# Mutating an antibody Fv against a Micrococcales ribonuclease H

The target is ribonuclease H from Micrococcales, possibly a single domain of it, and the binder is an antibody Fv.

Target sequence: MTAAPGNPPAPHGLHHVELWVPVHERTLGPWGWLLGRLGYACTSTWADGSRWDLGDTYLVLESGPDVQPVPHDRVRPGVNHLAFWAGAPGDVDTLMRDAVGRGWQPLFADRYPHAGGPDHYAGYLEDGDGFEVELVAAPEVVTPRPAA

Starting design: VH: EVQLQESGPSLVKPSQTLSLTCSVTGDSVQNLDWSWIRKFPGNKLEYMGYINVGGNPSYHPSLKSRISITRDTSKNQYYLQLNSVTTEDTATYYCASYPGLVWGAGTTVTVSS VL: DIVLTQSPATLSVTPGDSVSLSCRASQSIFSFFHWYQQKSHESPRLLIKYSSDRDSGIPSRFSGSGSGTDFTLSINSVETEDFGMYFCQQIASPRSTFGGGTKLEIK

Folding the sequences together gives this model.
Amino acid sequence: MTAAPGNPPAPHGLHHVELWVPVHERTLGPWGWLLGRLGYACTSTWADGSRWDLGDTYLVLESGPDVQPVPHDRVRPGVNHLAFWAGAPGDVDTLMRDAVGRGWQPLFADRYPHAGGPDHYAGYLEDGDGFEVELVAAPEVVTPRPAA
Amino acid sequence: EVQLQESGPSLVKPSQTLSLTCSVTGDSVQNLDWSWIRKFPGNKLEYMGYINVGGNPSYHPSLKSRISITRDTSKNQYYLQLNSVTTEDTATYYCASYPGLVWGAGTTVTVSS
Amino acid sequence: DIVLTQSPATLSVTPGDSVSLSCRASQSIFSFFHWYQQKSHESPRLLIKYSSDRDSGIPSRFSGSGSGTDFTLSINSVETEDFGMYFCQQIASPRSTFGGGTKLEIK
């Protein structure tokens, strides 16, 4: 996608995502740990929510009086999961291991790391409220071999 | 260093409720997932369930109708309740950090009339 | 549930022998897998985490390998304190399970 001549530059993608969660206090531990490992910074907190920034994009985790206090059902129409860039394939492996015991459980371990396809290196995690995340590896940089 | 210590009765009568406490030191009980595991006579280990960082429990399906795992963050403890015990519940009970990286010393519970 | 099958059930050896213990998973679990040692009247002791990562304080004669479905614990030159039970555990699902154990005993 390219900006047409004479128009304002195209947006950089998503401005933010707002994730409504049943109980913010319960979500903050697992998600705060994960988002911190992914390079997000918590830039604001309030009674029932928090804001997490990385570059020009941010994520809001929020509960409140309009949110039904029930687990997320990712098979209903809406959001199935969120996917994050998570570094090289080895970084994905490390995050997947470190997440166990911190409120996250592996999904699709029988097809890891190619549950999303043979050319897709990724891991999938579920939190205690049924939210799913995907940690996607970037391609590794190929370093040319030096001449003998 | 995380340390775990089980406490509770060593003898429980059939049909009663088994209640055990795990005292956690060296970390806050809200920082990790915490589990109960038991070892039967004959050296079989059974993963009973855990309570996650958010306070939500997860239980083995065979126990789901009679097990409860809870925690008290102010006392830095978490708990096992197992209702309607039978002699088949005789075992050594362990608390452990999920996924079992640090274990308590274990407490042997006999279910007998 | 993911079933872990340990073999052999019993392994009789002389101190100084090198041995390998096997654990097979009923489905691929990548490296979401631990090895434990348990001696009589003691709690389980974590030896190897995530298939190959030796826990702090574990002697270098213990090593783990494998990924997917087939996992091996190796002990180079068994010492007298190594006799006891060895268990494998999978942590690839919310319902963690254990293998049935391998007894390492003196010949």

Numbering is sequential along each chain, with no antibody scheme applied. All structures and outcomes here come from computation, and none from measurement.

The starting Fv sits across a target helix carrying M96, R97, V100 and G101, and the following loop from R102 to Y112. The heavy chain covers target G101 to Q105 and reaches a second helix at R26, G29 and P30. The light chain meets target M96, R97, V100 and the loop from Q105 onward. Each round mutates the parent sequence, meaning the best design so far.

## Round 1: heavy-chain Y50F/G54K, light-chain S28L/I29M

Heavy-chain Y50 hydrogen-bonds to target Q105, and G54 grazes target R26, both from CDR-H2. In CDR-L1, light-chain S28 rests against target D110 with a backbone-to-backbone hydrogen bond, while I29 brushes target A109.

Built from the parent sequence, this variant is the weaker predicted binder. Heavy-chain K54 gains salt bridges with target D127 and D129 and hydrogen bonds to R26 and T27. However, heavy-chain F50 lacks the hydroxyl to bond with target Q105, and light-chain L28 loses the backbone bond. These losses may outweigh the gains, though no mutation is isolated.

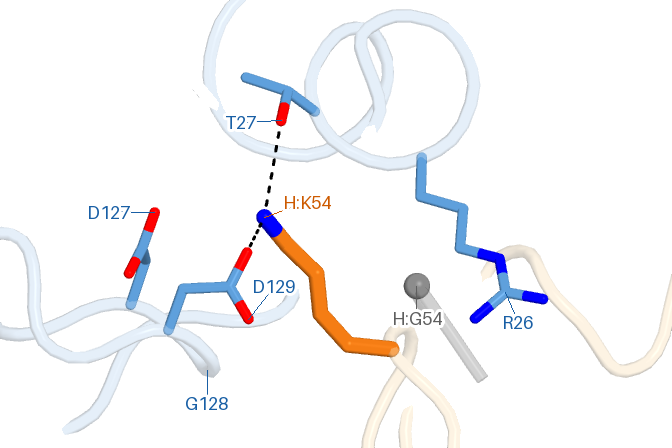
Heavy-chain G54K is shown near target R26, T27, D127 and D129, with the old side chain gray, the new one orange and target residues blue. Dashes in these pictures mark polar contacts in a single prediction; only those that persist from model to model count as bonds in the text.

## Round 2: heavy-chain Y98I, light-chain I29D/F30W/F32N

Heavy-chain Y98, in CDR-H3, lies against target V100 and hydrogen-bonds to Q105. Light-chain I29 skims target A109, F30 leans on target Y112, and F32 nestles among target M96, R97, V100, P106 and A109.

If these mutations were made, binding would probably be severely compromised. The variant cannot be placed reliably on the target. A small polar asparagine plausibly suits the largely nonpolar patch under light-chain F32 poorly, but the other changes may contribute.

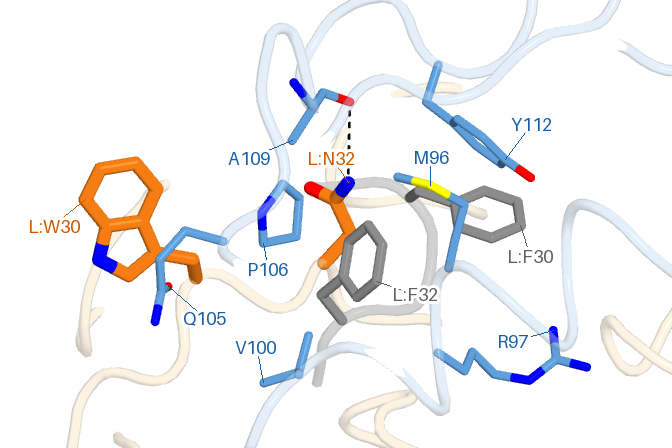
Light-chain F32N and F30W are shown with target M96, R97, V100, P106, A109 and Y112.

## Round 3: heavy-chain N31V, light-chain F32R

Heavy-chain N31, in CDR-H1, only just reaches target R102. Light-chain F32 covers the patch around target M96 and P106.

The variant's affinity probably sinks far below that of the parent sequence, and its position on the target is unresolved. Arginine would bring positive charge onto a greasy surface beside target R97. Both light-chain F32 replacements fit a need for a hydrophobic side chain, although neither is tested alone.

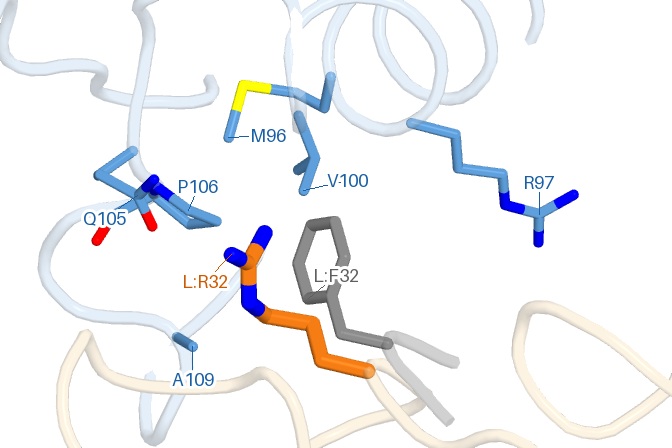
Light-chain F32R is shown with target M96, R97, V100, P106 and A109, with the variant laid onto the earlier design's pose.

## Round 4: light-chain S28K

Light-chain S28 sits against target D110, backbone bonded to backbone.

Applied to this binder, S28K is predicted to be highly detrimental, and no dependable complex emerges. Lysine beside aspartate looks attractive on charge alone, but a small residue may be what lets the backbones approach. The bond lost with leucine in round 1 fits that reading.

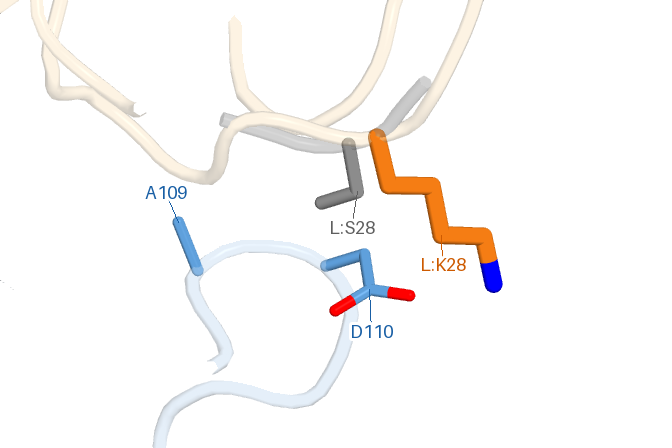
Light-chain S28K is shown beside target A109 and D110.

## Round 5: heavy-chain D33Y/G54Y

Heavy-chain D33, in CDR-H1, hydrogen-bonds to the backbone of target G103 and pairs its own backbone with that of G101. Heavy-chain G54 lightly contacts target R26.

Against the target, this variant is expected to perform far worse than the parent sequence, with no trustworthy binding geometry. Glycines let a partner come very close, so a tyrosine replacing heavy-chain D33 may lack room. The other tyrosine could also be responsible.

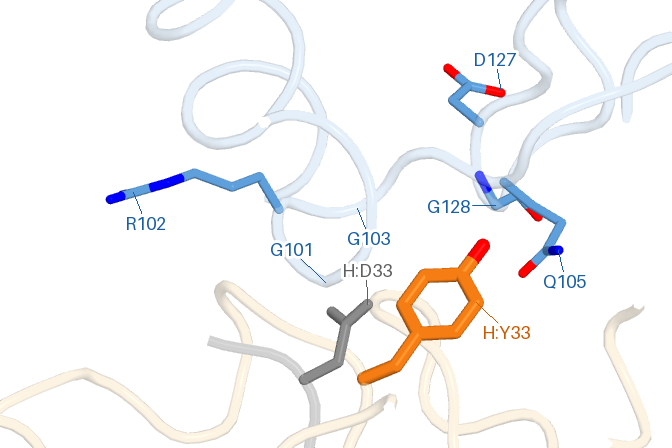
Heavy-chain D33Y is shown with target G101, R102, G103 and Q105.

## Round 6: heavy-chain D33H, light-chain S28F/F30Q/I91M

Heavy-chain D33 bonds to target G101 and G103. Light-chain S28 meets target D110, F30 meets target Y112, and I91, in CDR-L3, grazes target V100 and P106.

These mutations yield a binder predicted to grip much less firmly than the parent sequence. Its placement is too uncertain to read contacts. Rings replace small residues at both heavy-chain 33 and light-chain 28, so crowding is plausible but cannot be pinned on either.

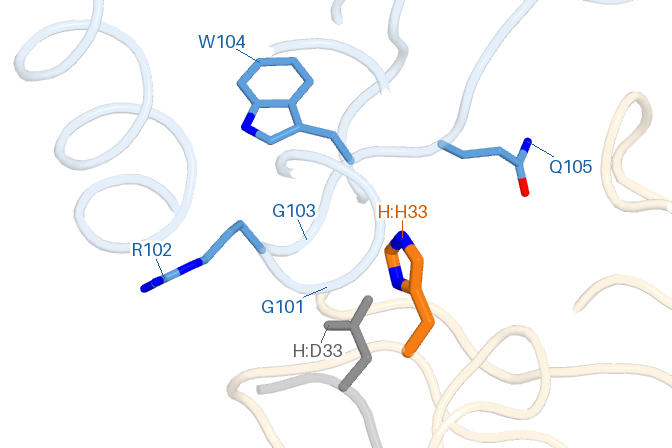
Heavy-chain D33H is shown with the target stretch from G101 to Q105.

## Round 7: heavy-chain L32Y, light-chain P94R

Heavy-chain L32, in CDR-H1, rests on target R102. Light-chain P94, in CDR-L3, rests on target Q105.

This variant is the stronger predicted binder and becomes the parent sequence. Heavy-chain Y32 stays against target R102. Light-chain R94 adds a backbone hydrogen bond to target Q105 and a salt bridge with E126, on a neighboring strand. Arginine offers a charge and a backbone NH that proline lacks, which could explain the gain, though the tyrosine may share the credit.

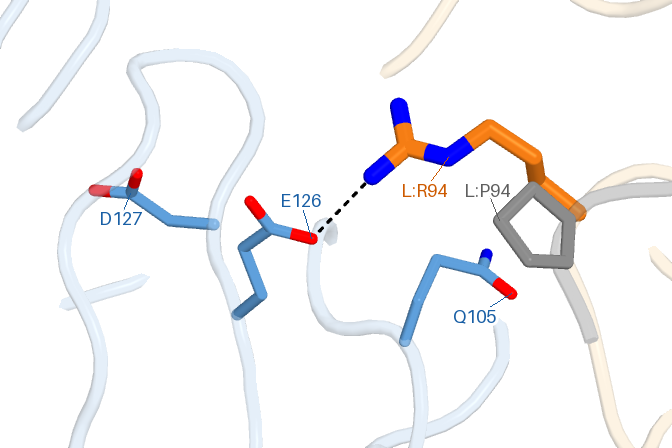
Light-chain P94R is shown with target Q105, E126 and D127.

## Round 8: heavy-chain Y98R

Heavy-chain Y98 lies against target V100 and Q105, hydrogen-bonding to the latter.

If Y98R were made, binding would probably improve, so it is carried forward. Heavy-chain R98 keeps a hydrogen bond to target Q105, the light-chain A92 backbone gains one, and heavy-chain P99 meets target G101. Heavy-chain Y50 and N56 lose their bonds to target Q105 and D129. A flexible donor may let the interface settle more favorably, but these exchanges do not clearly explain the gain.

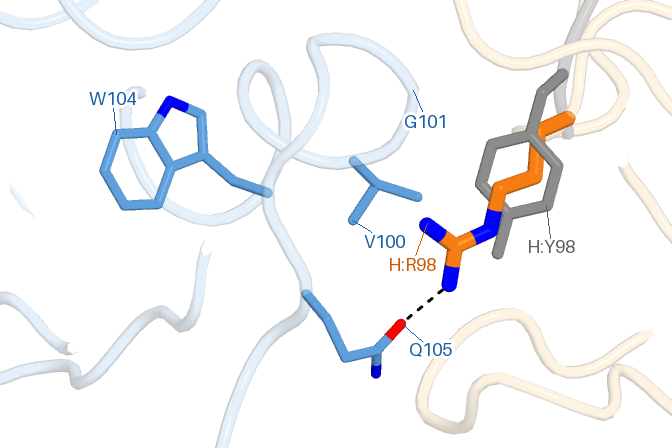
Heavy-chain Y98R is shown with target V100, G101, W104 and Q105.

## Round 9: light-chain Y50D

Light-chain Y50, in CDR-L2, lies along target R97 and hydrogen-bonds to its backbone.

The variant's affinity probably falls below that of the parent sequence. Light-chain D50 still touches target R97, but loses the hydrogen bond and forms no salt bridge. Light-chain F32 also leaves target V100, while the heavy chain picks up some contacts. Tyrosine's reach and flat face seem more useful here than an opposite charge.

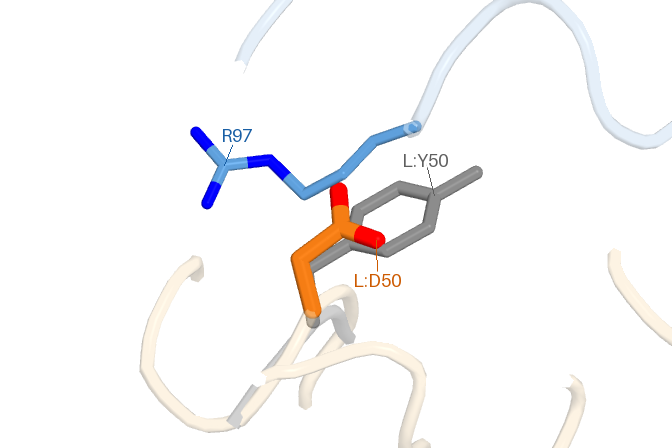
Light-chain Y50D is shown beside target R97.

## Round 10: heavy-chain G54P/P99Q, light-chain Y50R/A92V

Heavy-chain G54 skims target R26, and P99 touches target G101. Light-chain Y50 bonds to the target R97 backbone, while A92 bonds through its own backbone to target Q105.

Together these mutations are predicted to be very damaging, leaving no credible docked arrangement. Exchanging glycine and proline residues can reshape loops, and light-chain R50 could repel target R97. The causes cannot be separated.

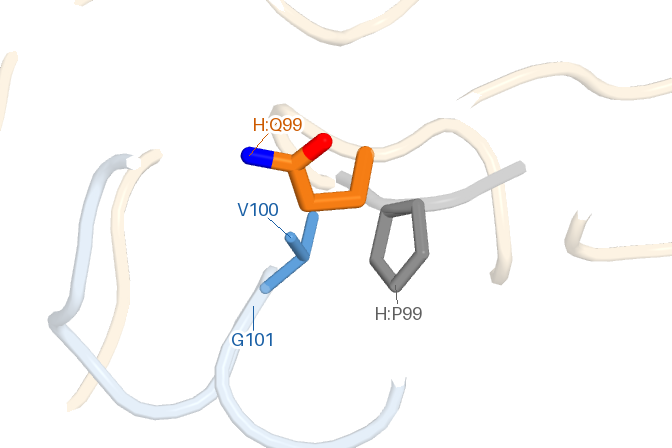
Heavy-chain P99Q is shown with target V100 and G101.

## Round 11: heavy-chain S58F

Heavy-chain S58, in CDR-H2, has no consistent contact with the target.

The S58F variant is expected to perform about on par with the parent sequence, which is retained. The ring only brushes target G128, with small contact gains elsewhere. This position probably lies too far out for bulk to matter much.

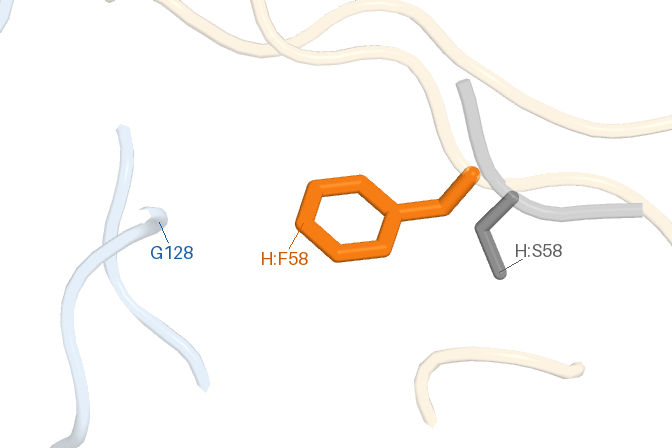
Heavy-chain S58F is shown near target G128.

## Round 12: heavy-chain N52D, light-chain F30A/I91F/S93T

Heavy-chain N52, in CDR-H2, grazes target G128. Light-chain F30 now spans target D93, R97 and Y112, I91 rests on target V100, and S93 brushes target Q105.

These mutations yield a binder predicted to grip more firmly, and all are carried forward. Light-chain A30 keeps only the target Y112 contact, F91 rests on target V100, and T93 remains marginal, as does heavy-chain D52. Light-chain D53 gains a salt bridge with target R97, which light-chain S31 and F32 release, and light-chain R94 bonds to the target D127 backbone. Removing a ring may let target R97 change partners, but no mutation can be credited individually.

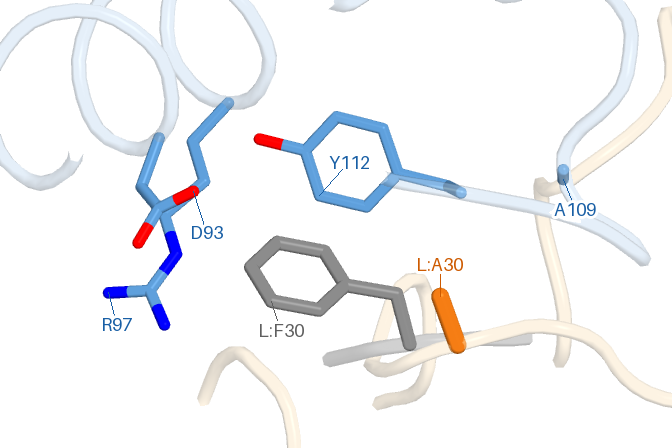
Light-chain F30A is shown with target D93, R97, A109 and Y112.

## Round 13: light-chain Q27Y/A30F

In CDR-L1, light-chain Q27 just reaches target D110, and A30 touches target Y112.

This variant is predicted to be neither appreciably stronger nor weaker, so the parent sequence stays. Light-chain Y27 hydrogen-bonds to target D110, and F30 regains target D93 and R97. Target R97 trades its salt bridge with light-chain D53 for a hydrogen bond with light-chain S31. Gains and losses may cancel, and alanine does not appear essential at light-chain 30.

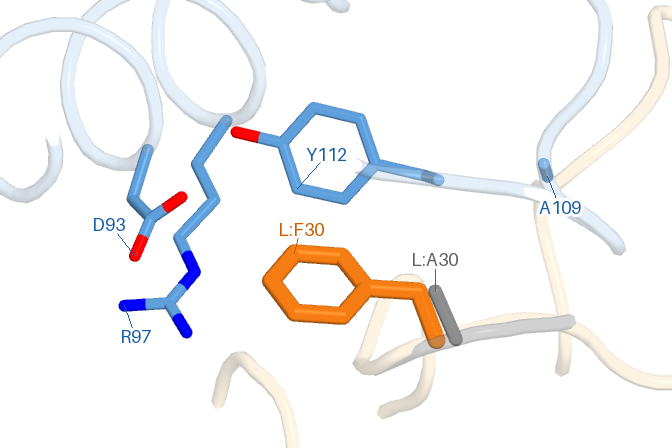
Light-chain A30F is shown with target D93, R97, A109 and Y112.

## Round 14: light-chain F91M

Light-chain F91 presses against target V100.

If F91M were made, binding would probably weaken. Methionine only skims target V100 and Q105, and heavy-chain Y32 loses contact with target G101. Flexible methionine likely covers the valine less well than phenylalanine or the earlier isoleucine.

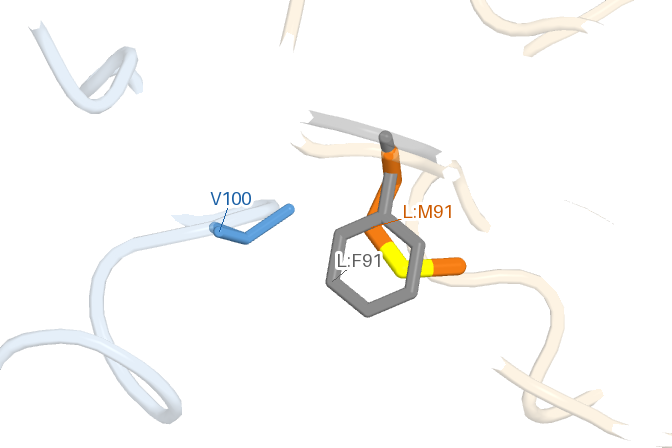
Light-chain F91M is shown beside target V100.

## Round 15: heavy-chain V53W

Heavy-chain V53, in CDR-H2, sits against target G29, P30, R102 and G103.

The variant's affinity probably stays about level with that of the parent sequence, and the mutation is not kept. Tryptophan trades contact with target G103 for target W33 and keeps the rest. The site appears to accept a larger hydrophobic residue without rewarding it.

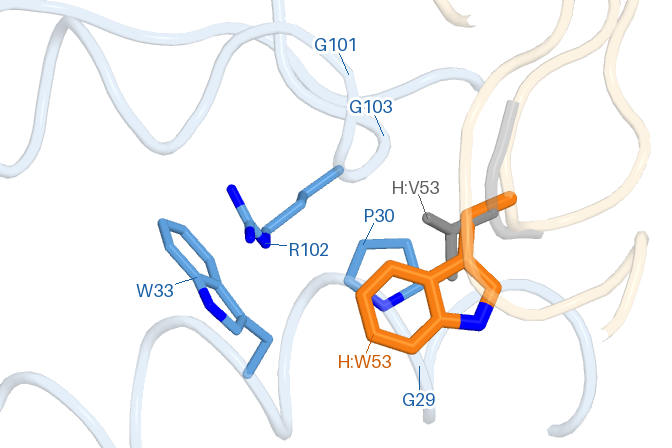
Heavy-chain V53W is shown with target G29, P30, W33, R102 and G103.

## Round 16: heavy-chain V53K/N56S

Heavy-chain V53 lies between target P30 and R102. Heavy-chain N56, in the same loop, now hydrogen-bonds to target R26 and the G128 backbone.

This pair is predicted to harm binding greatly, and the complex takes no reliable shape. Since tryptophan fits at heavy-chain 53, lysine's charge beside target R102 is a likelier problem than its size. Serine may also be too short to keep the asparagine's bonds.

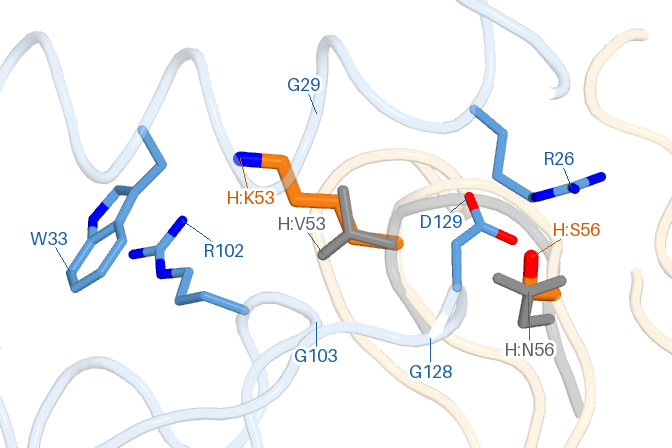
Heavy-chain V53K/N56S is shown with target R26, G29, R102, G103 and G128.

## Round 17: heavy-chain D33N

Heavy-chain D33 still bonds to the backbones of target G101 and G103.

The D33N variant is expected to perform worse than the parent sequence. Asparagine keeps those bonds and adds one to the target V100 backbone. However, heavy-chain R98 loses its bond to the target W104 backbone, and heavy-chain N56 eases off target G128. The aspartate's charge may help organize its neighbors, which neither asparagine nor the earlier ring replacements would reproduce.

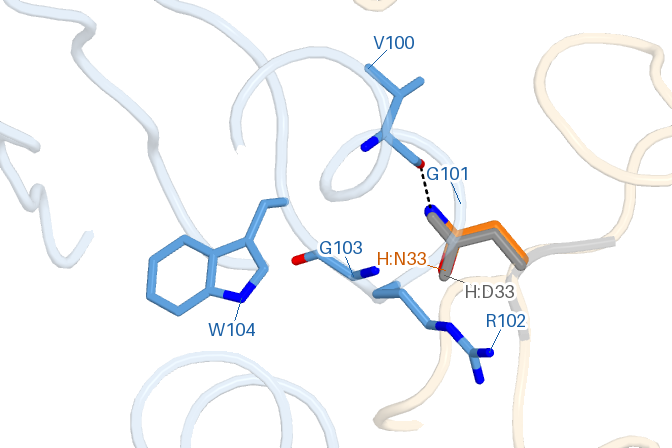
Heavy-chain D33N is shown with the target stretch from V100 to W104.

## The final design

The best design comes from round 12 and carries heavy-chain L32Y/N52D/Y98R and light-chain F30A/I91F/S93T/P94R. It is predicted to bind far better than the start, with a confidently modelled interface.

Final sequence: VH: EVQLQESGPSLVKPSQTLSLTCSVTGDSVQNYDWSWIRKFPGNKLEYMGYIDVGGNPSYHPSLKSRISITRDTSKNQYYLQLNSVTTEDTATYYCASRPGLVWGAGTTVTVSS VL: DIVLTQSPATLSVTPGDSVSLSCRASQSIASFFHWYQQKSHESPRLLIKYSSDRDSGIPSRFSGSGSGTDFTLSINSVETEDFGMYFCQQFATRRSTFGGGTKLEIK

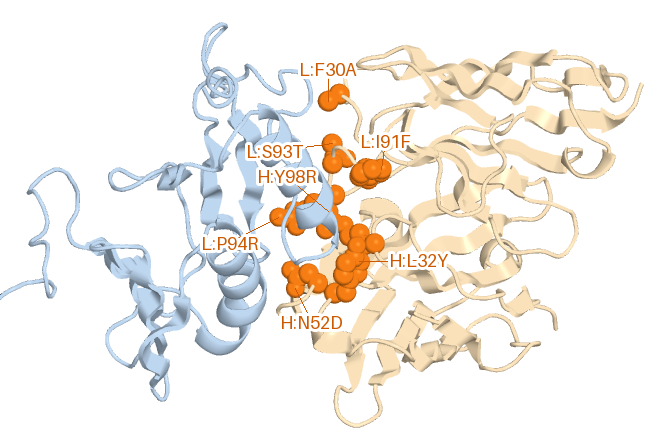
The whole final complex is shown with the target pale blue, the binder pale orange and side chains that differ from the start as orange spheres.

## What this target wants from a binder

The predictions favor hydrogen-bonding partners along target G101 to Q105: a compact aspartate at heavy-chain 33 and an arginine at heavy-chain 98. Arginine at light-chain 94, introduced alongside tyrosine at heavy-chain 32, extends this network to target E126 and D127. Asparagine at heavy-chain 56 links target R26 and G128.

Around this polar center, they favor phenylalanine at light-chain 32 over target M96, P106 and A109, and at light-chain 91 over target V100. Tyrosine at light-chain 50 suits target R97, a nonpolar residue at heavy-chain 53 suits target P30, and a small serine at light-chain 28 suits target D110.

The predictions argue against bulk at light-chain 28 and, less certainly because the changes came in groups, against rings at heavy-chain 33 and polar or charged residues at light-chain 32 and heavy-chain 53. Larger rings at heavy-chain 53 or 58 bring no expected benefit, and a charge chosen merely to oppose a nearby target residue can cost more than it adds.